# Substitutions in a nanobody against a bacterial stress protein

The target was a stress protein from Gammaproteobacteria.

Target sequence: MIKHVVLLNWKADVTPSQVEAVSAAFDALRQEIPEIVSYTFGPDAGIYRGNADYALIAEFRTEADLQAYVKHPRHQALMAEVTGPIMASFQSIQFKEGG

Starting nanobody, numbered sequentially along the chain: QLQLVESGGGLVQAGGSMRLSCAASGFTDNTVVGWHRQAPGKQRELVAKIFAGFILYDDSVKGRFTISRDNTKNTVYLQMNSLKVEDTAVYYCAALDFSDTRIREYWGQGTQVTVSS

Modelled complex:
């Protein structure tokens, strides 16, 4: 299993309604891409200062499935139309779970 | 730094065709490229965008304009057919780059398209 973790930071003027649209888009994407084993996401809870704004945690059976997800037309559309326009930066890691 | 160079603009009669080019130092599968336009006295608006295999058109240009990408030339094209006077605007190439952890937005200088009746 490969765990794919992404931390996202938004542009300065991004509204809660825009963040809700991101969550709705991720929720829809979860249902459209069969390679996704699990898909968990949400805004930072605000417990500590200096955190990223939002996190996505996805799980895939293989690296090939992760690549299929990254290149999936629906994922590309989400990046072009939803996250990309409002995102300032991101960081990511992929690690093997259970190994 | 991604540098964008537009070319192909000019004067054309209504019903005519024109192709705009946007050349860059390197487009990748992590680069969203789009054409925007700004008519006199109007706000800049999206015309078309391409991101790997994803393509989107504004409703006003569907069926008349075609965006395409040539990775061997690092160039994105906008083929404009059946041009109307209403298509008169400055056309800008723009890129949104996900290749780094910081999202970078780049704009060209613009190219004038004038459609005469």

All structures, and every verdict on whether binding rose, fell or held, were computed rather than measured.

## Candidate 1: Ile103Pro

Ile103Pro placed proline in the binder's CDR3 loop. The starting design, which served as the reference, could not be positioned reliably on the target, so what Ile103 touched was unknown. Where Ile103Pro was made, predicted affinity slipped, and the substitution was dropped. The variant's placement was also uncertain. Proline restricts the backbone and lacks an amide hydrogen, and either feature may have hurt.

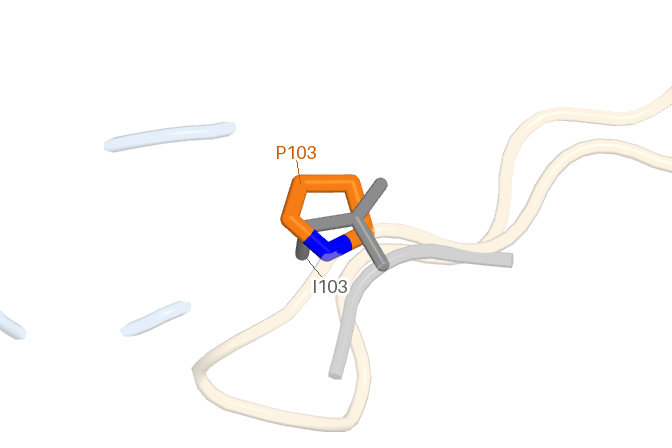
Ile103Pro with the old binder laid onto the new pose, the old side chain gray and the new one orange; target residues, otherwise blue, are too distant to appear. The close-ups each come from a single predicted structure, whose polar contacts are dashed; only those that persist from model to model count as bonds in the text.

## Candidate 2: Ala52Ser

Ala52Ser added a hydroxyl to a small CDR2 residue whose partners were undefined. Modelled engagement of the target persisted essentially unchanged, and the reference kept its alanine. No contacts could be assigned to serine either, but its similar size may have made it easy to accommodate.

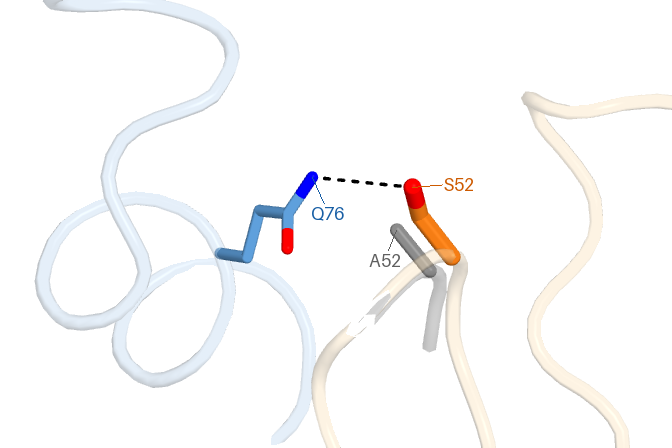
Ala52Ser in the binder, shown with target Gln76.

## Candidate 3: Phe51Val

Phe51Val exchanged an aromatic CDR2 residue, its contacts unknown, for a short, branched one. The variant's engagement with the target likely faded, according to the prediction, so Phe51 stayed. No dependable complex emerged. Since both residues are hydrophobic, lost reach or branching near the backbone was a plausible cause.

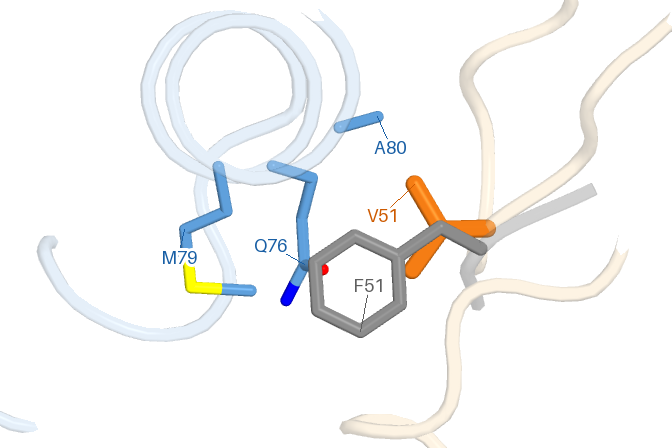
Phe51Val in the binder, with target Gln76, Met79 and Ala80.

## Candidate 4: Thr101Tyr

Thr101Tyr put a large ring in place of a small polar CDR3 residue with no established partners. The substitution was expected to lower affinity for the target and was set aside. The binding geometry remained unresolved, though tyrosine may have been too bulky or held its hydroxyl too far from the backbone.

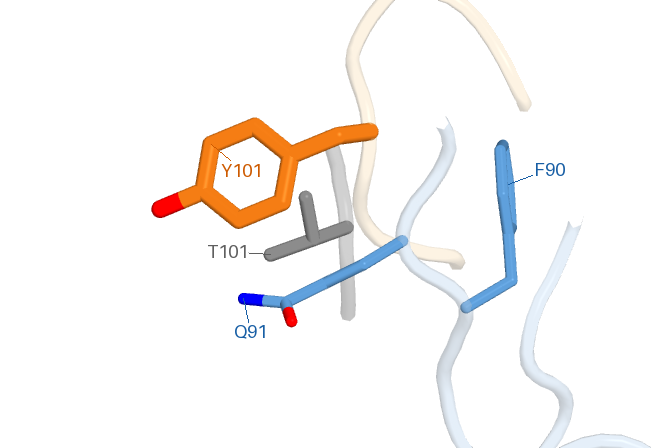
Thr101Tyr in the binder, with target Phe90 and Gln91.

## Candidate 5: Ile103Gly

Ile103Gly removed the side chain of the CDR3 isoleucine, whose surroundings were uncertain. With this substitution, the binder's computed affinity slipped, and the reference stood. There were no trustworthy contacts to explain why. Glycine gives up hydrophobic surface and loosens a loop, either of which could have been costly.

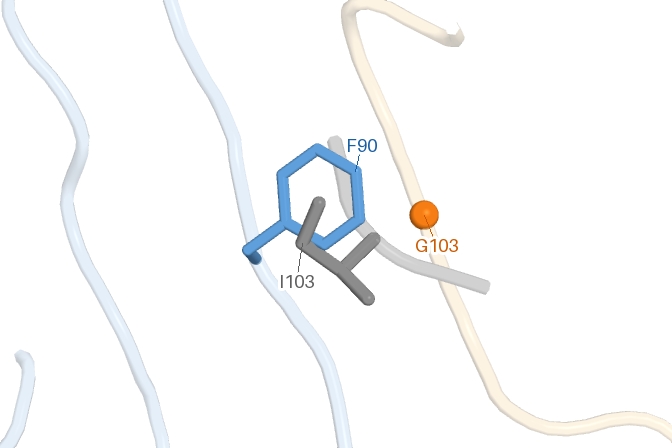
Ile103Gly with target Phe90, the old binder superimposed on the new pose.

## Candidate 6: Thr101Gly

Thr101Gly stripped both hydroxyl and methyl from the CDR3 threonine, whose role was undetermined. Predicted engagement by the variant waned, so threonine was retained. The complex was again ill defined. Because a larger and a smaller residue had both fared worse, simple crowding seemed an incomplete explanation for this position.

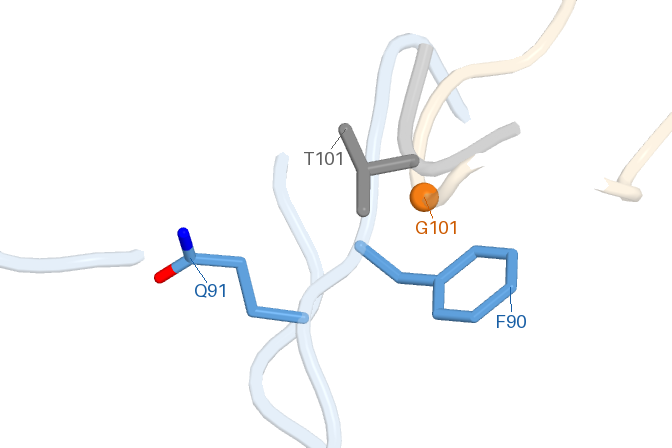
Thr101Gly in the binder, alongside target Phe90 and Gln91.

## Candidate 7: Thr101Ile

Thr101Ile kept the branched shape at the same unmapped CDR3 position while making it larger and nonpolar. In the model, this variant's engagement likely faded, and it was not carried forward. Its placement was unreliable, but the result suggested that branching alone could not replace threonine's small size and polarity.

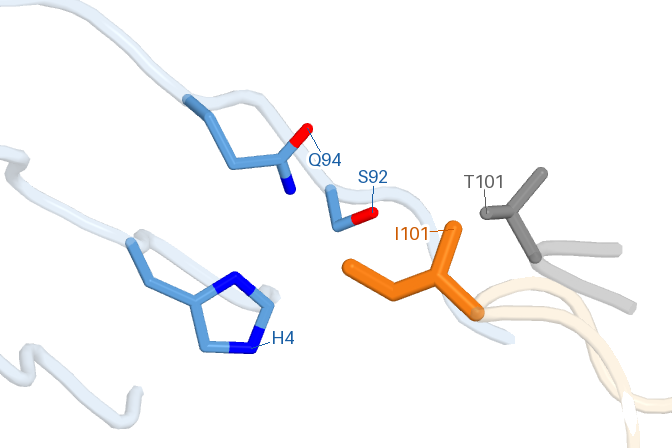
Thr101Ile with target His4, Ser92 and Gln94, the old binder laid onto the new pose.

## Candidate 8: Phe51Met

Phe51Met replaced the CDR2 ring, still without known partners, with a flexible, sulfur-containing chain. It was expected to leave affinity about intact, and the reference did not change. Methionine's contacts could not be read. Set beside valine, however, it implied that a long hydrophobic side chain mattered more here than aromaticity.

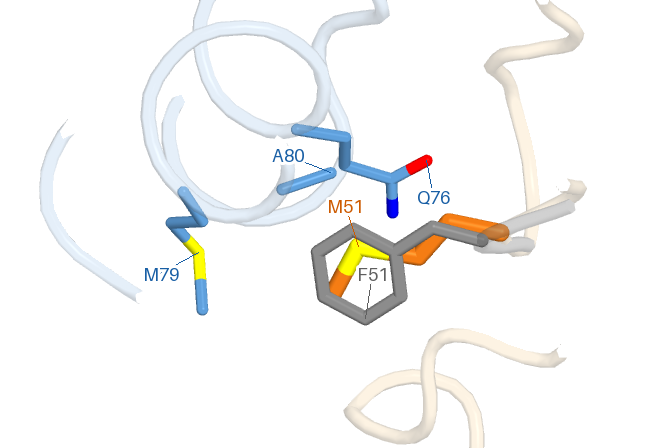
Phe51Met in the binder, with target Gln76, Met79 and Ala80.

## Candidate 9: Phe98Ile

Phe98Ile traded a CDR3 ring with unassigned contacts for a smaller aliphatic group. Where it was made, modelled affinity slipped, so Phe98 remained. With no credible arrangement to inspect, one could only infer that the ring's size or flatness offered something beyond hydrophobicity.

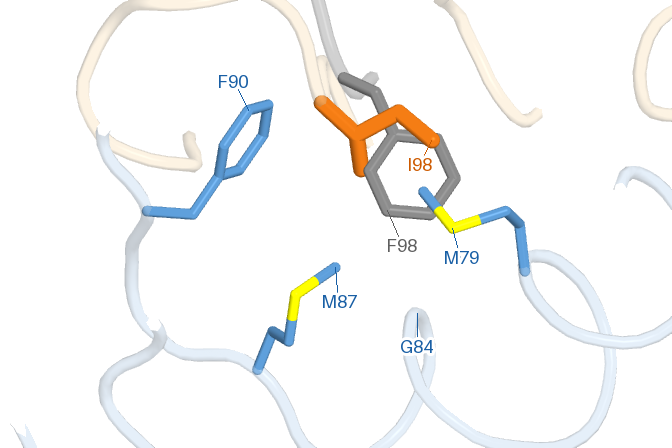
Phe98Ile in the binder, with target Met79, Gly84, Met87 and Phe90.

## Candidate 10: Phe98Gly

Phe98Gly removed that same CDR3 side chain entirely, its partners still unidentified. Computed engagement of the target waned, and the candidate was discarded. Its position on the target was doubtful, but the outcome agreed with a need for bulk at this site. Extra loop flexibility may also have contributed.

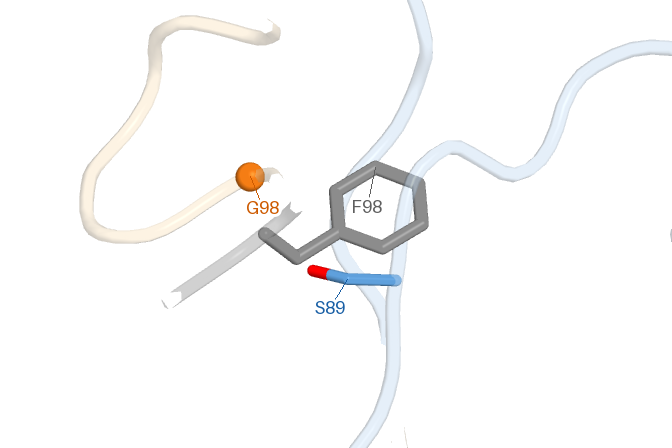
Phe98Gly with target Ser89, the old binder overlaid on the new pose.

## Candidate 11: Asp100Leu

Asp100Leu turned an acidic CDR3 residue with unknown neighbours into a hydrophobic one of similar shape. The variant's predicted engagement likely faded, and aspartate stayed. No reliable contacts accounted for this. Aspartate often stabilizes turns and is comfortable in water, so leucine might have failed in either role.

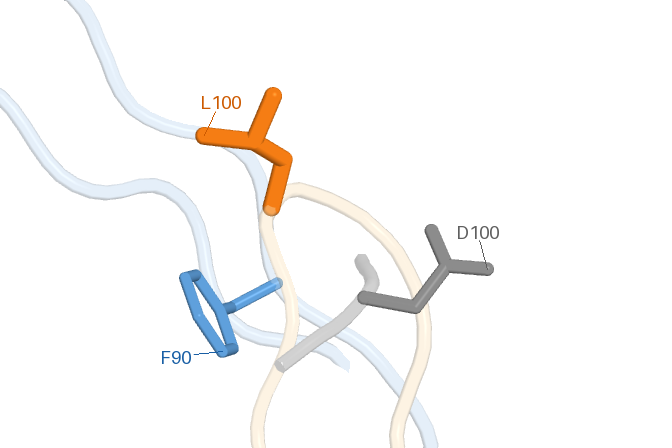
Asp100Leu in the binder, shown with target Phe90.

## Candidate 12: Leu96Gln

Leu96Gln introduced a polar amide near the start of CDR3, where leucine's contacts were unresolved. It was expected to lower affinity, leaving the starting design as the reference. The variant could not be placed with confidence. If this position lay against a nonpolar surface, glutamine may have shed water without gaining hydrogen bonds in return.

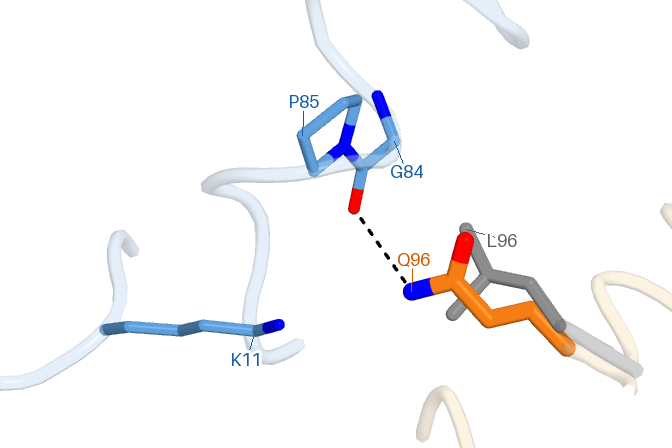
Leu96Gln in the binder, with target Lys11, Gly84 and Pro85.

## Candidate 13: Phe54Tyr

Phe54Tyr added a hydroxyl to the tip of a CDR2 ring that had no assignable contacts. Where this substitution was made, the binder's predicted affinity climbed, and the candidate became the reference.

The complex could now be interpreted. Tyr54 rested against Ala77, Ala80 and Glu81 on a target helix and formed a hydrogen bond with that glutamate. Small alanines leave room for a ring to lie along a helix, and the hydroxyl probably anchored it through a bond that phenylalanine cannot make.

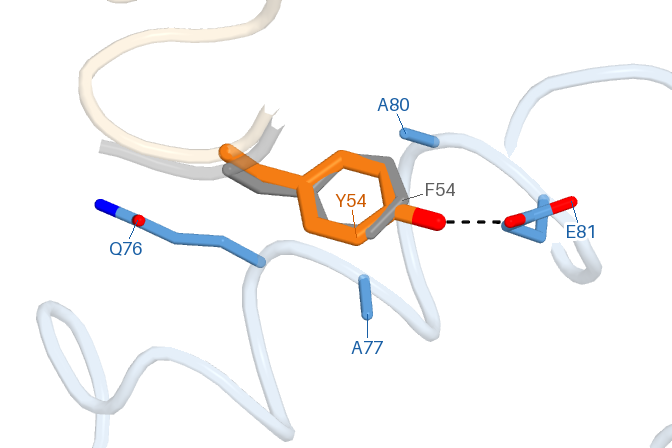
Phe54Tyr in the binder, with target Gln76, Ala77, Ala80 and Glu81.

## Candidate 14: Leu56Arg

On the Tyr54 background, Leu56Arg put a positive charge at a CDR2 position where leucine had leaned against target Glu81. Modelled engagement of the target intensified greatly, and this variant took over as the reference.

Arg56 preserved the contact and added a salt bridge to target Glu81. Elsewhere, binder Lys49 gained packing and a salt bridge with the same glutamate, while binder Ala52 met target Gln76. The large gain plausibly came from giving an acidic side chain complementary charges in place of a greasy neighbour, with CDR2 settling more closely around the helix.

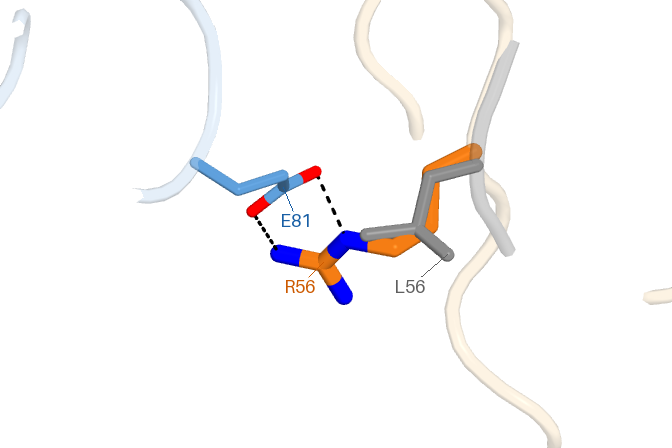
Leu56Arg in the binder, shown with target Glu81.

## Candidate 15: Ile103Val

Ile103Val shortened a CDR3 side chain by one carbon. In the reference, Ile103 lay against target Met87, Ala88 and Phe90, and its backbone was hydrogen-bonded to that of Ala88. The variant's computed engagement likely intensified, so Val103 joined Tyr54 and Arg56 in the reference.

Valine kept all those interactions, while binder Thr101 ceased to pack against target Phe90. The contacts therefore did not explain the gain. Perhaps valine fitted more comfortably while retaining the branching that suits an extended backbone.

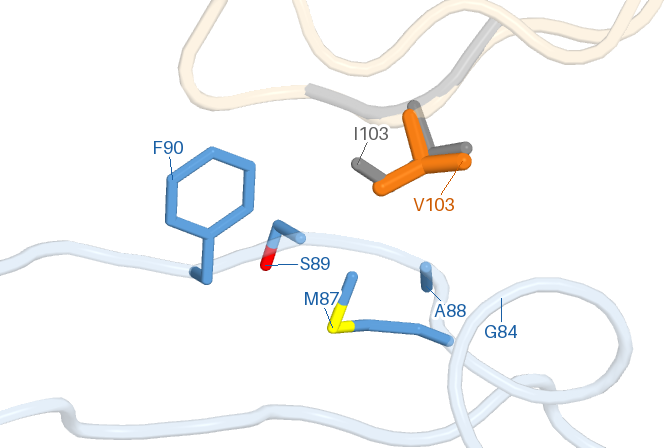
Ile103Val in the binder, with target Gly84, Met87, Ala88, Ser89 and Phe90.

## Candidate 16: Lys49Phe

Lys49Phe swapped a charged CDR2 residue for an aromatic one. The lysine had donated a hydrogen bond to the backbone of target Ala80 and lain against target Glu81, forming a salt bridge. The substitution was expected to lower affinity and was not kept.

Phe49 touched both target residues but made neither polar interaction. Binder Gly53 also lost its backbone hydrogen bond to target Gln76, and binder Tyr54 its contact with target Ala80. A new salt bridge between binder Glu105 and target Lys11 apparently could not offset the disruption around CDR2.

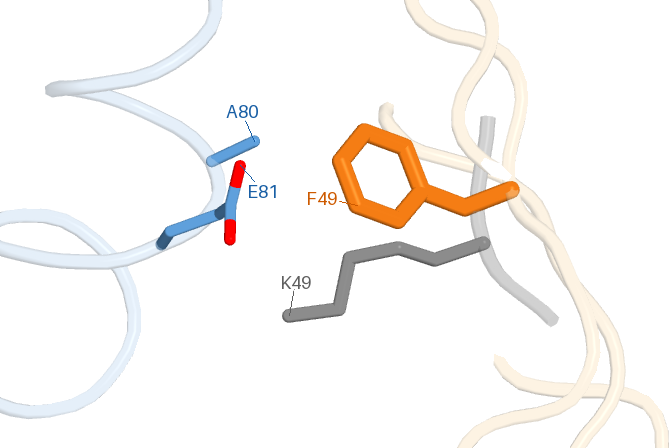
Lys49Phe in the binder, with target Ala80 and Glu81.

## Candidate 17: Val103Pro

Val103Pro altered the CDR3 valine that contacted target Met87, Ala88 and Phe90 and paired with the Ala88 backbone. With proline in place, predicted affinity slipped, and the reference retained valine.

Pro103 touched only target Met87, and the backbone hydrogen bond was gone. Proline cannot donate such a bond, which probably made it a poor partner for the target's strand. The lost packing may have added to the penalty.

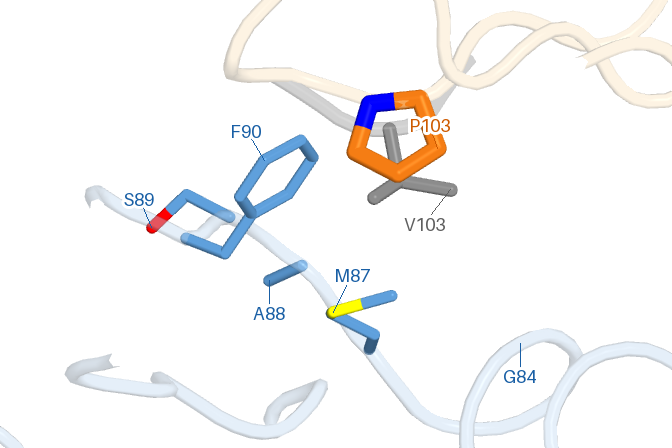
Val103Pro in the binder, with target Gly84, Met87, Ala88, Ser89 and Phe90.

## Candidate 18: Arg102His

Arg102His put a shorter, mostly neutral ring in CDR3, where arginine had only grazed target Ala88 and Ser89. Modelled engagement persisted at about the same level, so Arg102 stayed. Histidine settled against target Ser89 without evident benefit, suggesting that neither arginine's length nor its charge contributed much here.

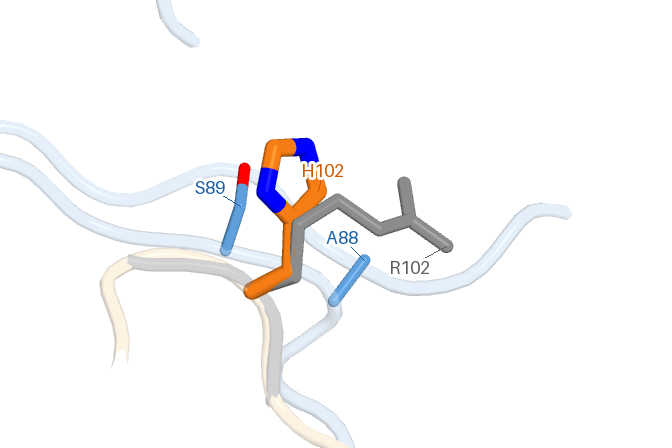
Arg102His in the binder, with target Ala88 and Ser89.

## Candidate 19: Thr101Val

Thr101Val replaced a hydroxyl with a methyl while preserving shape. The CDR3 threonine had touched target Gln91 and shared a backbone hydrogen bond with target Phe90. The variant's engagement likely faded in the prediction, and the reference was unchanged.

Valine made the same contacts, so these left the loss unexplained. Together with the tyrosine, glycine and isoleucine results, it pointed toward a role for a hydroxyl close to the backbone, perhaps in hydration or loop shape.

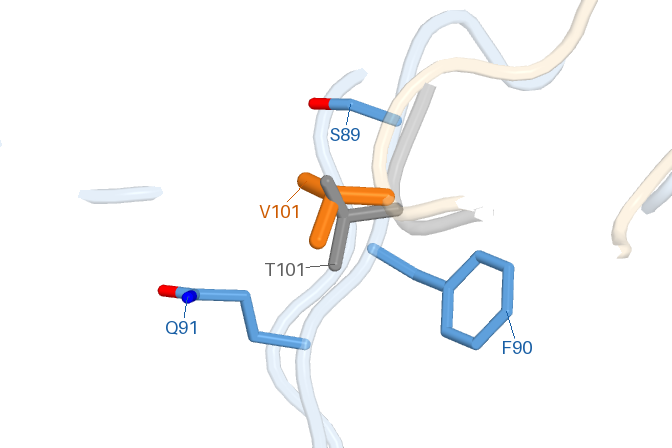
Thr101Val in the binder, with target Ser89, Phe90 and Gln91.

## The design with Phe54Tyr/Leu56Arg/Ile103Val

Candidate 15, carrying Phe54Tyr/Leu56Arg/Ile103Val, ranked best overall. Its predicted binding was far better than that of the starting design, and its interface was modelled with moderate confidence.

Final sequence: QLQLVESGGGLVQAGGSMRLSCAASGFTDNTVVGWHRQAPGKQRELVAKIFAGYIRYDDSVKGRFTISRDNTKNTVYLQMNSLKVEDTAVYYCAALDFSDTRVREYWGQGTQVTVSS

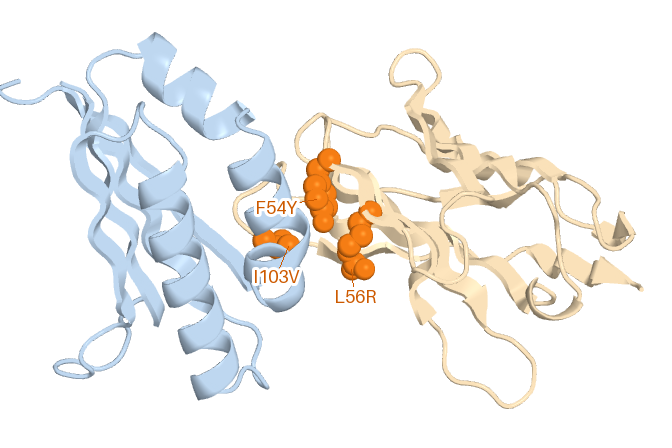
The whole final complex, with the target pale blue, the binder pale orange and the Phe54Tyr/Leu56Arg/Ile103Val side chains as orange spheres.

## What this target wants from a binder

At the target's helix, the predictions favored positive charges and hydrogen-bond donors around Glu81, supplied by binder Lys49, Tyr54 and Arg56. Nonpolar alternatives ranked lower at each position. Binder position 51 appeared to need a long hydrophobic side chain: phenylalanine covered target Gln76, Met79 and Ala80, and methionine ranked similarly. Binder Ala52 and Gly53 met target Gln76, and binder Val32 touched target Ala80, although positions 32 and 53 were never varied.

In CDR3, the predictions favored hydrophobic packing combined with backbone pairing. Binder Leu96 lay on target Gly84, and the large ring of binder Phe98 spanned target Met79, Gly84, Met87 and Phe90. The binder's small, polar Thr101 and compact, branched Val103 bonded to the backbones of target Phe90 and Ala88, respectively. Aspartate was preferred to leucine at binder position 100, despite having no direct contact in the final model.

The binder changes to avoid, by these predictions, were removing polar partners of the target's glutamate, shortening position 51 to valine, shrinking Phe98, putting glutamine at 96, replacing Thr101, and placing proline or glycine at 103. Serine at 52 and histidine at 102 were tolerated without any clear predicted gain.